# Side-chain replacements in a minibinder for a DUF3168 protein

The target is a DUF3168 domain-containing protein from Peptoniphilaceae.

Target sequence: MINFKPEIVKILKKVNNNVVESFPNNWSKFPILVYEEENNTPYTIAIEGECLTLLRYRIEIYSNSSTSEIKGKIDELMTVRGFTRSMSLDSNDLQGRRHSVMRYEGVIDLKDNKIYRA

Starting binder: GGEAKRELEEYIEEVEDPEERRELKKYLNILAKVFEFRVKRGPGGSLKLLATAKIKVKGREYSIKAEAPLTPEYAAADILDMYRVLKHIESQ

The predicted pose of the binder on its target:
Amino acid sequence: MINFKPEIVKILKKVNNNVVESFPNNWSKFPILVYEEENNTPYTIAIEGECLTLLRYRIEIYSNSSTSEIKGKIDELMTVRGFTRSMSLDSNDLQGRRHSVMRYEGVIDLKDNKIYRA
Amino acid sequence: GGEAKRELEEYIEEVEDPEERRELKKYLNILAKVFEFRVKRGPGGSLKLLATAKIKVKGREYSIKAEAPLTPEYAAADILDMYRVLKHIESQ
């Protein structure tokens, strides 16, 4: 089973250093970038003997202001890595706090370290 | 809206684990009381779920807008993601 989490952390830290897994434990510093691996399973189609792995990540942003710029930077970096965004959700507290959720998916080929559309 | 909920209910029935199916049905029923669901056709005839909600918790009003695939493959993930956000807001 591939451990892809360190690479996700590297990507997110290019956008903001405040990166946490699963759920924030400190709400005193914003923005907060959250990641969660939702799937890491063998991808069983097409190539005999090929080691293909389906990866699915939920990435979240908590901010006191608009999340649009941060969303764009994350989407660019995830897309360059080869992931496809399959879901988006925006939640706004009308009095300040913004929350965005995105889901990214891809199939990694362990032989060439490239990610393909699932 | 009732079309999207019925599609999700049908897709939940394809989930192999009976405990997971029961849990997803419970979450969908909770979500349906709060969200307005719409179906949108995407490129190539693919279906998308549009889900919106406005909720008030402890005097604060939250506006939620989600766009997700409406397919058997993604139904569970969509339900779980929306449910988790709803519970986060309610815990504020």
């Amino acid at each position: 089973m591939i451990n892809f989490k360190p690479e996700i952390v590297k990507i997110l830290k290019k956008v903001n250093n405040n990166v946490v897994e699963s759920f924030p434990n400190n709400w005193s510093k914003f923005p907060i970038l959250v990641y969660e691996e939702e799937n890491n399973t063998p991808y069983t189609i097409a190539i005999e003997g090929e080691c293909l792995t389906l990866l699915r990540y939920r990435i979240e942003i908590y901010s006191n202001s608009s999340t649009s710029e941060i969303k764009g930077k994350i989407d660019e970096l995830m897309t360059v890595r080869g992931f496809t965004r399959s879901m988006s959700l925006d939640s706004n507290d009308l009095q300040g706090r913004r929350h965005s959720v995105m889901r990214y998916e891809g199939v990694i080929d362990l032989k060439d370290n490239k990610i393909y559309r699932a | 809206g009732g079309e999207a909920k019925r599609e999700l209910e049908e897709y939940i029935e394809e989930v192999e684990d009976p405990e997971e199916r029961r849990e997803l049905k419970k979450y969908l029923n909770i979500l349906a009381k709060v969200f307005e669901f719409r179906v949108k056709r995407g490129p190539g005839g693919s279906l998308k779920l549009l889900a919106t909600a406005k909720i008030k918790v402890k005097g604060r009003e939250y506006s939620i807008k989600a766009e997700a695939p409406l397919t058997p493959e993604y139904a569970a993930a969509d339900i779980l993601d929306m449910y988790r956000v709803l519970k986060h807001i309610e815990s504020q």

Every structure and binding verdict here is a prediction from a computed interface, not a measurement.

1. The starting binder is the reference. A66L and P69A alter its third strand, where A66 packs against target L89 and P69 grazes target S86 and R103. Is predicted binding better, worse or the same?

Prediction: Worse. L66 adds target M87 and A69 makes a backbone hydrogen bond with target S86, but binder V85 and H88 lose target H99 and W27, respectively. The larger leucine may nudge their helix away.

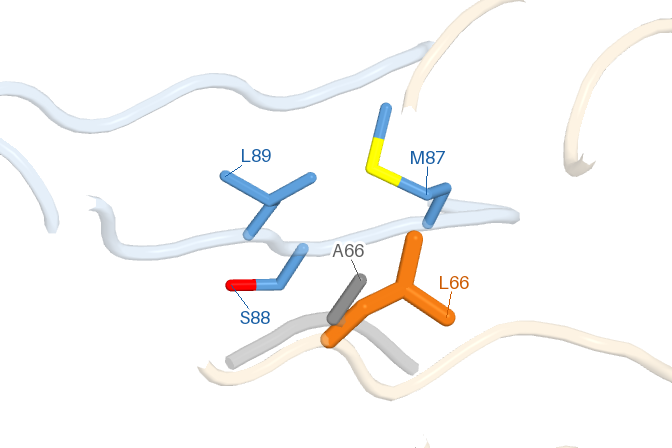
A66L beside target M87, S88 and L89, with the old side chain gray, the new one orange and target residues blue. Throughout, dashed lines are the polar contacts of just the one model drawn; the description keeps to bonds found in a majority of the models.

2. Y62W enlarges a strand residue resting on target D93. A77Y enlarges a third-helix residue whose backbone hydrogen-bonds to target R103. In which direction does the pair push predicted binding?

Prediction: Sharply downward. The candidate has no reliable bound arrangement, so no contacts are available to explain the loss or pin it on either ring.

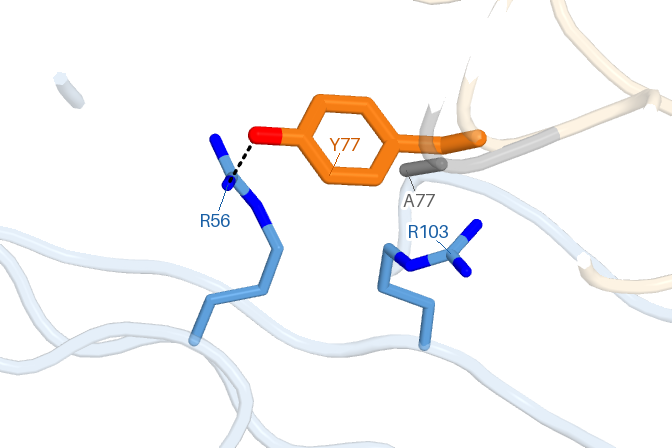
A77Y beside target R56 and R103.

3. S63K and A66N change the strand, where S63 pairs its backbone with target N92 and A66 touches target L89. Up, down or flat: how does modelled binding respond?

Prediction: Far down. No convincing complex emerges. Asparagine is polar and a poor strand former, so it may be ill-suited to a place against leucine, though K63 could also contribute.

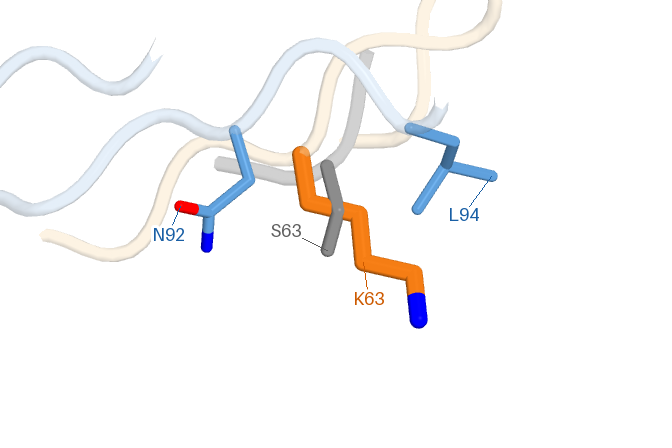
S63K, laid onto the reference pose, near target N92 and L94.

4. This candidate combines E61S, I64F and V85L. Binder E61 packs and pairs its backbone with target L94, I64 touches target L89, and V85 touches target L89 and H99. Is binding expected to weaken or strengthen?

Prediction: It weakens greatly. The binder's placement becomes uncertain. Enlarging both I64 and V85 might overcrowd the space around target L89.

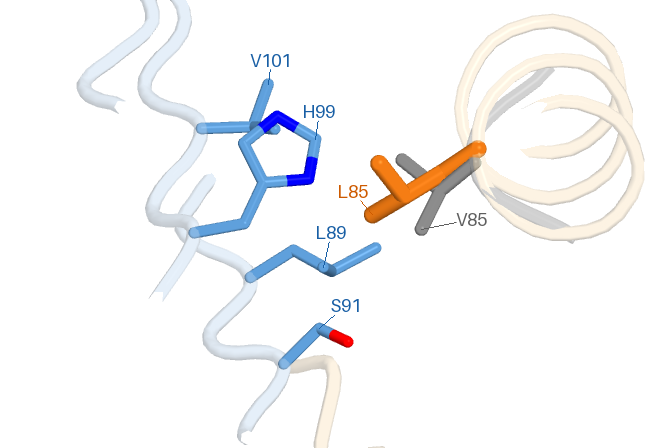
V85L, laid onto the reference pose, among target L89, S91, H99 and V101.

5. K65N and A66Q replace strand neighbors: K65 bonds backbone to backbone with target D90, and A66 lies against target L89. Is the candidate predicted to bind better than the reference, worse or the same?

Prediction: Much worse. No dependable pose is found. Amide side chains may both loosen the strand and bring polar groups to a hydrophobic contact.

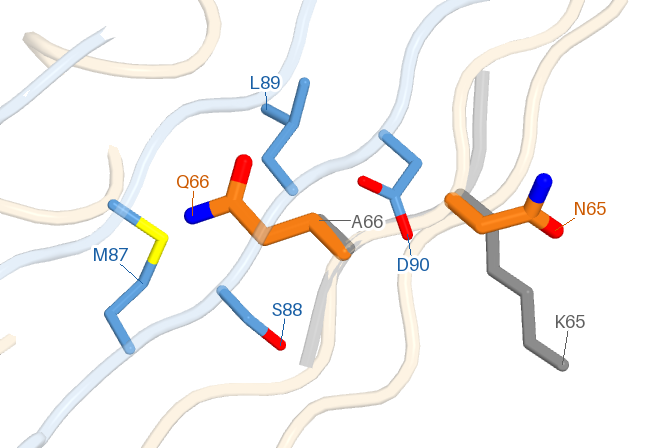
K65N and A66Q, laid onto the reference pose, along target M87, S88, L89 and D90.

6. Y74N, H88L and Q92W span the binder's third helix and tail. Y74 packs on and hydrogen-bonds to target E105, H88 meets target W27 and Y62, and Q92 brushes target R97. Which way does predicted binding move?

Prediction: Upward, and this candidate becomes the reference. N74 hydrogen-bonds to target R56 and R103, while L88 packs against target F23 and Y62. W92 lies on target Y62 and R97, with a backbone hydrogen bond to the latter. Broader hydrophobic coverage plausibly outweighs binder V85 losing target H99, but no replacement earns the credit alone.

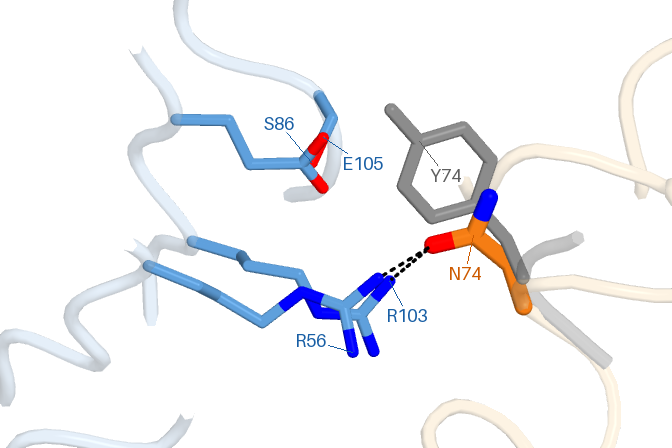
Y74N near target R56, S86, R103 and E105.

7. A66L enlarges the alanine against target L89, and N74H replaces the asparagine bonded to target R56 and R103. Does modelled binding go up, go down or stay flat?

Prediction: Down. L66 adds target M87 and H74 switches to target E105. However, binder E61 lets go of target L94, and binder W92 loses its bond to target R97. Both candidates with L66 shed distant contacts, suggesting that extra bulk here shifts the fit.

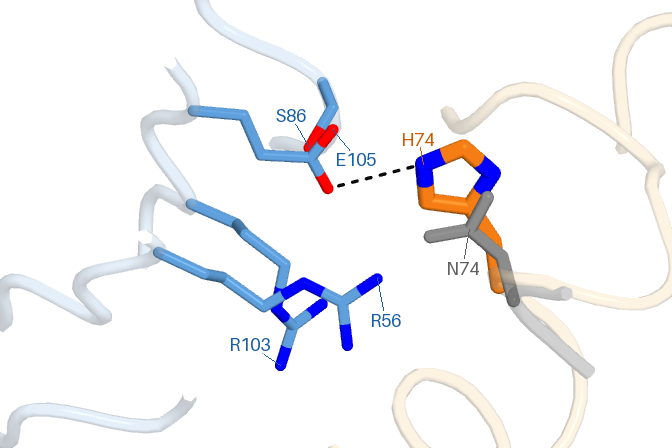
N74H near target R56, S86, R103 and E105.

8. Y27I changes a second-helix residue with no lasting target contact. L88Y replaces the leucine against target F23 and Y62. Do they weaken or strengthen predicted binding?

Prediction: They weaken it severely. No credible complex forms in the model. Binder Y27 might support the fold, but the contacts cannot settle the cause.

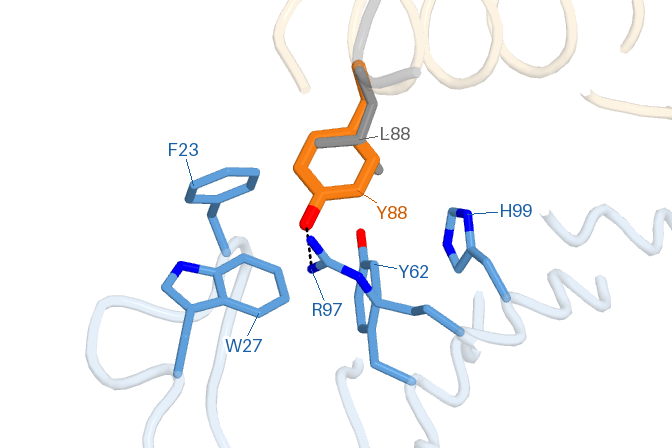
L88Y near target F23, W27, Y62, R97 and H99.

9. L88Y, at the same contact with target F23 and Y62, now accompanies E7L, in the first helix and without a steady target partner. Is expected binding better, worse or unchanged?

Prediction: Worse. L7 gains no steady contact, and Y88 trades target F23 for W27. Binder R84 loses its salt bridge to target E60, and binder W92 loses target Y62 and its bond to target R97. These losses may matter, though which replacement causes them is unclear.

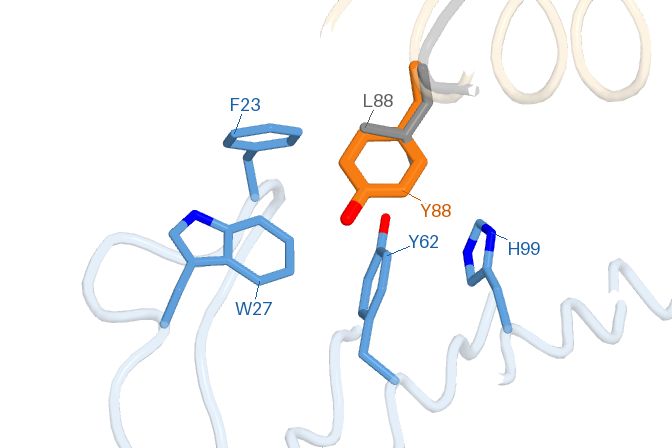
L88Y near target F23, W27, Y62 and H99.

10. Y62W, N74H and A77Y come together. Binder Y62 rests on target D93, N74 bonds to target R56 and R103, and A77 only skims those arginines. In which direction is binding predicted to shift?

Prediction: Downward. W62 spreads across target S91, N92, D93 and R97, and H74 bonds to target E105. Y77 packs against target E38 and R56 and hydrogen-bonds to the latter. Binder L88 loses target F23, while binder R84 swaps target E60 for E36. The many new contacts do not explain the decline.

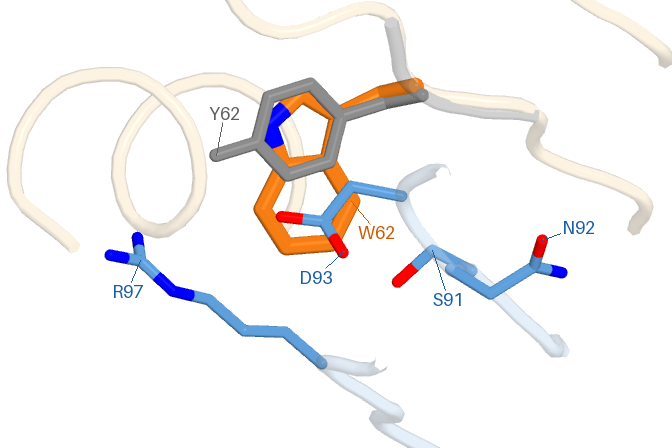
Y62W beside target S91, N92, D93 and R97.

11. P69A replaces the strand proline touching target M87, and L88Y replaces the leucine on target F23 and Y62. Up, down or flat for computed binding?

Prediction: Up, making this the reference. A69 forms a backbone hydrogen bond with target S86, and Y88 keeps target Y62. Binder I64 gains target S91, A77 packs on target R103, and R84 moves from target E60 to E36, although W92 loses its bond to target R97. Unlike proline, alanine has a backbone NH, which probably extends the strand pairing. Each replacement also appears in a poorer candidate, so context matters.

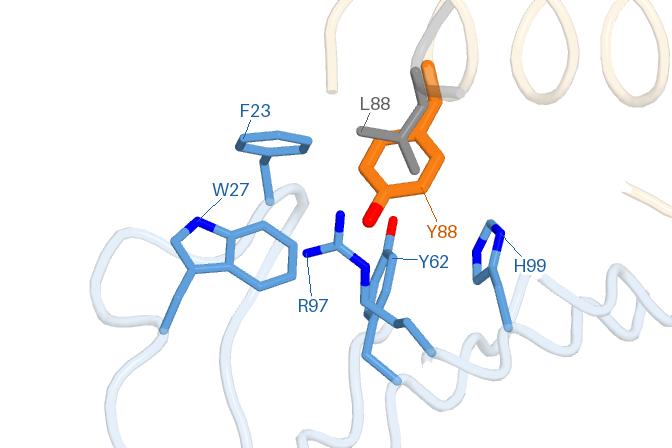
L88Y near target F23, W27, Y62, R97 and H99.

12. I64Y, A69Y and A77K all add size. Binder I64 touches target L89 and S91, A69 pairs with target S86, and A77 packs and bonds with target R103. Does predicted binding weaken or strengthen?

Prediction: It weakens drastically. The model settles on no trustworthy pose. As in candidate 4, a ring at 64 may crowd the strand, and lysine at 77 could be repelled by the target's arginines.

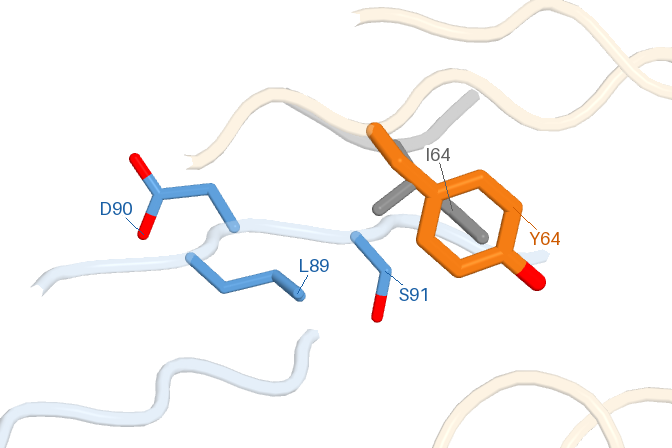
I64Y beside target L89, D90 and S91.

13. A77Y and M82I both lie in the third helix. A77 rests on target R103 and bonds to it through the backbone, while M82 grazes target L89. Is modelled binding better, worse or the same?

Prediction: Better, and both replacements join the reference. Y77 keeps the backbone bond, packs against target E38, R56 and R103, and hydrogen-bonds to target N39 and R56. I82 only brushes target M87 and L89, and binder D81 gains a backbone bond to target R58. Tyrosine's flat ring and hydroxyl seem well matched to this arginine-rich patch. Yet Y77 does not rescue candidates 2 and 10, both carrying W62, and I82 may contribute here.

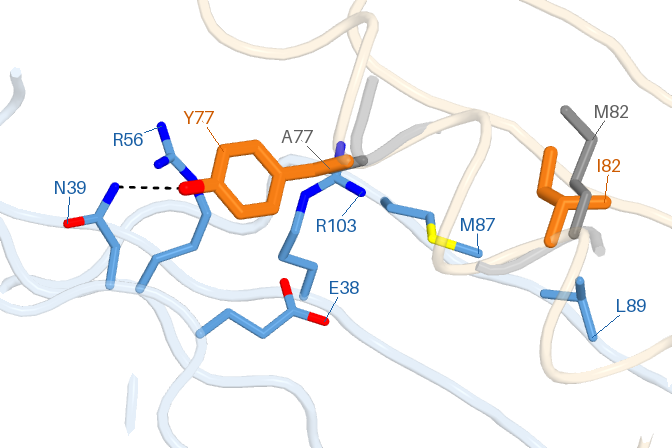
A77Y and M82I among target E38, N39, R56, M87, L89 and R103.

14. The replacements are E61S, D81I and I82V. Binder E61 pairs with target L94, and I82 skims target M87 and L89. Binder D81 forms salt bridges with target R58 and R103 and touches M87, close to the like-charged E38. Which way do they push expected binding?

Prediction: Steeply downward. S61 and V82 preserve their predecessors' contacts, but I81 retains only target M87. Binder Y77 loses target N39, and binder R84 loses target E36 and its packing on R58. Removing the negative charge between target arginines is the likeliest cause.

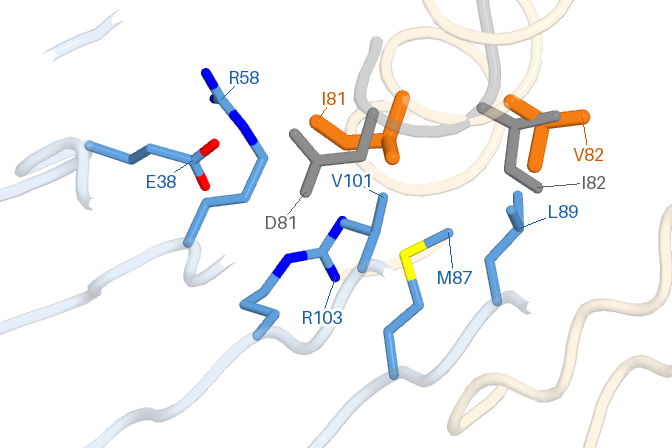
D81I and I82V among target E38, R58, M87, L89, V101 and R103.

15. V85Y and Y88I move a ring along the helix. V85 touches target L89, and Y88 touches target W27 and Y62. Is predicted binding up, down or flat?

Prediction: Far down. Y85 adds target H99 and a hydrogen bond to S91, while I88 meets target F23, Y62 and H99. Further along, binder N74 loses a bond it has by now made with target E105, and binder Y77 loses target N39 and its packing on R103. The bulky Y85 may tilt the helix off that patch.

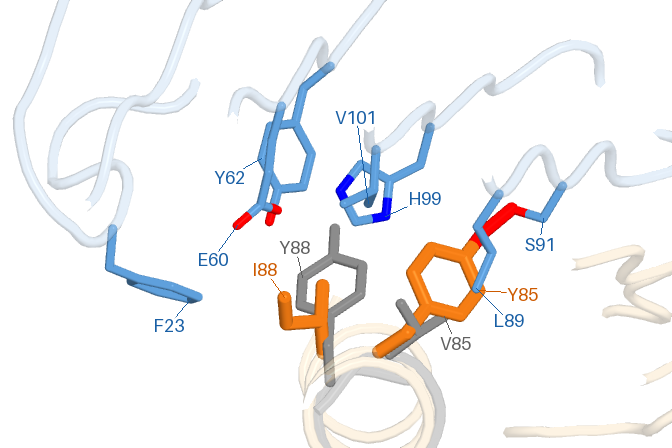
V85Y and Y88I among target F23, E60, Y62, L89, S91, H99 and V101.

16. E61D and A69N change residues paired with the backbone of target L94 and S86, respectively, and V85Y enlarges the valine on target L89. Should modelled binding weaken or strengthen?

Prediction: It weakens greatly. No clear binding mode remains. Aspartate and asparagine may fray the strand's ends, and tyrosine may again be too large at 85.

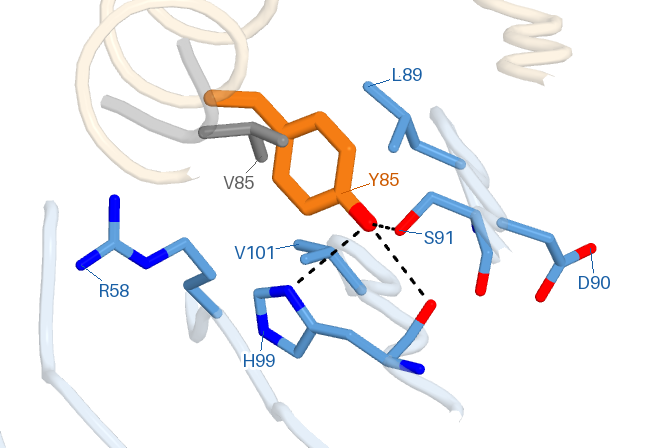
V85Y among target R58, L89, D90, S91, H99 and V101.

17. E67S changes a residue backbone-paired with target S88. R84F removes an arginine that forms a salt bridge with target E36 and packs against the like-charged R58. Is binding predicted to be better, worse or the same?

Prediction: Worse. S67 keeps the pairing, but F84 has no salt bridge and scarcely reaches target R58. Binder Y88 gains target H99, while Y77 and D81 lose hydrogen bonds to target N39 and R58, respectively. Arginine's charge pairing seems worth the nearby repulsion.

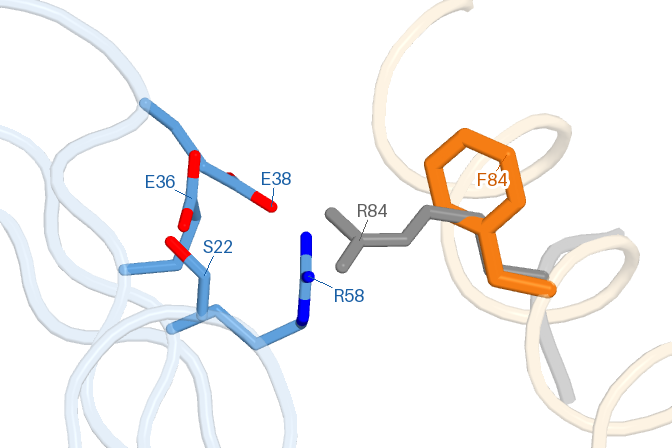
R84F near target S22, E36, E38 and R58.

18. S63W and A68Y put large rings on the strand, where S63 pairs with target N92 and A68 lies against target M87. In which direction does computed binding go?

Prediction: Sharply downward. The binder cannot be placed with confidence. Tyrosine may not fit where alanine meets target M87, though W63 could share the blame.

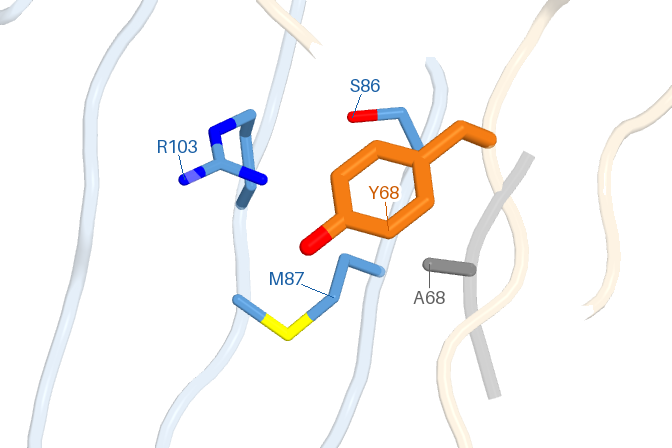
A68Y near target S86, M87 and R103.

The best design is candidate 13, carrying P69A, Y74N, A77Y, M82I, H88Y and Q92W. Its modelled interface is confident, and it is predicted to bind far better than the start.

Final binder: GGEAKRELEEYIEEVEDPEERRELKKYLNILAKVFEFRVKRGPGGSLKLLATAKIKVKGREYSIKAEAALTPENAAYDILDIYRVLKYIESW

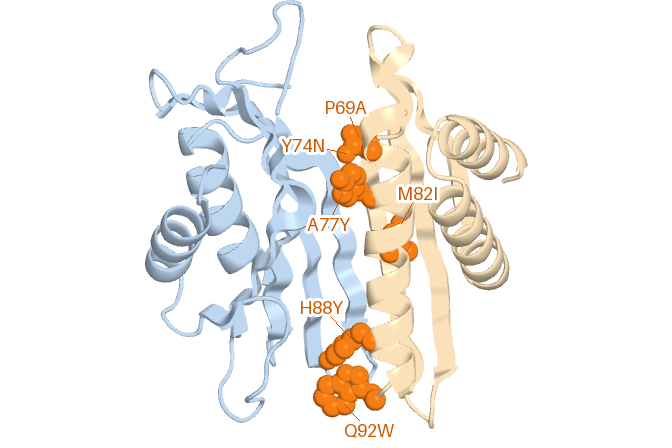
The final complex, with the target pale blue, the binder pale orange and side chains that differ from the start as orange spheres.

The predictions favor a binder strand whose backbone pairs at positions 61, 63, 65, 67 and 69 with target L94, N92, D90, S88 and S86. Alanine at 69 permits the last of those bonds. Against target L89 and M87, they favor compact hydrophobic side chains: binder I64, A66, A68 and V85.

On the helix, they favor charged and polar partners: binder D78 for target R103, D81 for target R58 and R103, R84 for target E36, and N74 near target E105. Aromatic rings fit at binder Y77, against target R56 and R103, at Y88, against target W27 and Y62, and at W92, against target R97.

The predictions argue against extra bulk at binder 64, 66, 68 and 85, tryptophan at 62, polar side chains at 66, and removing the charges at 81 and 84. Every candidate combines replacements, so these preferences remain inferences about individual positions.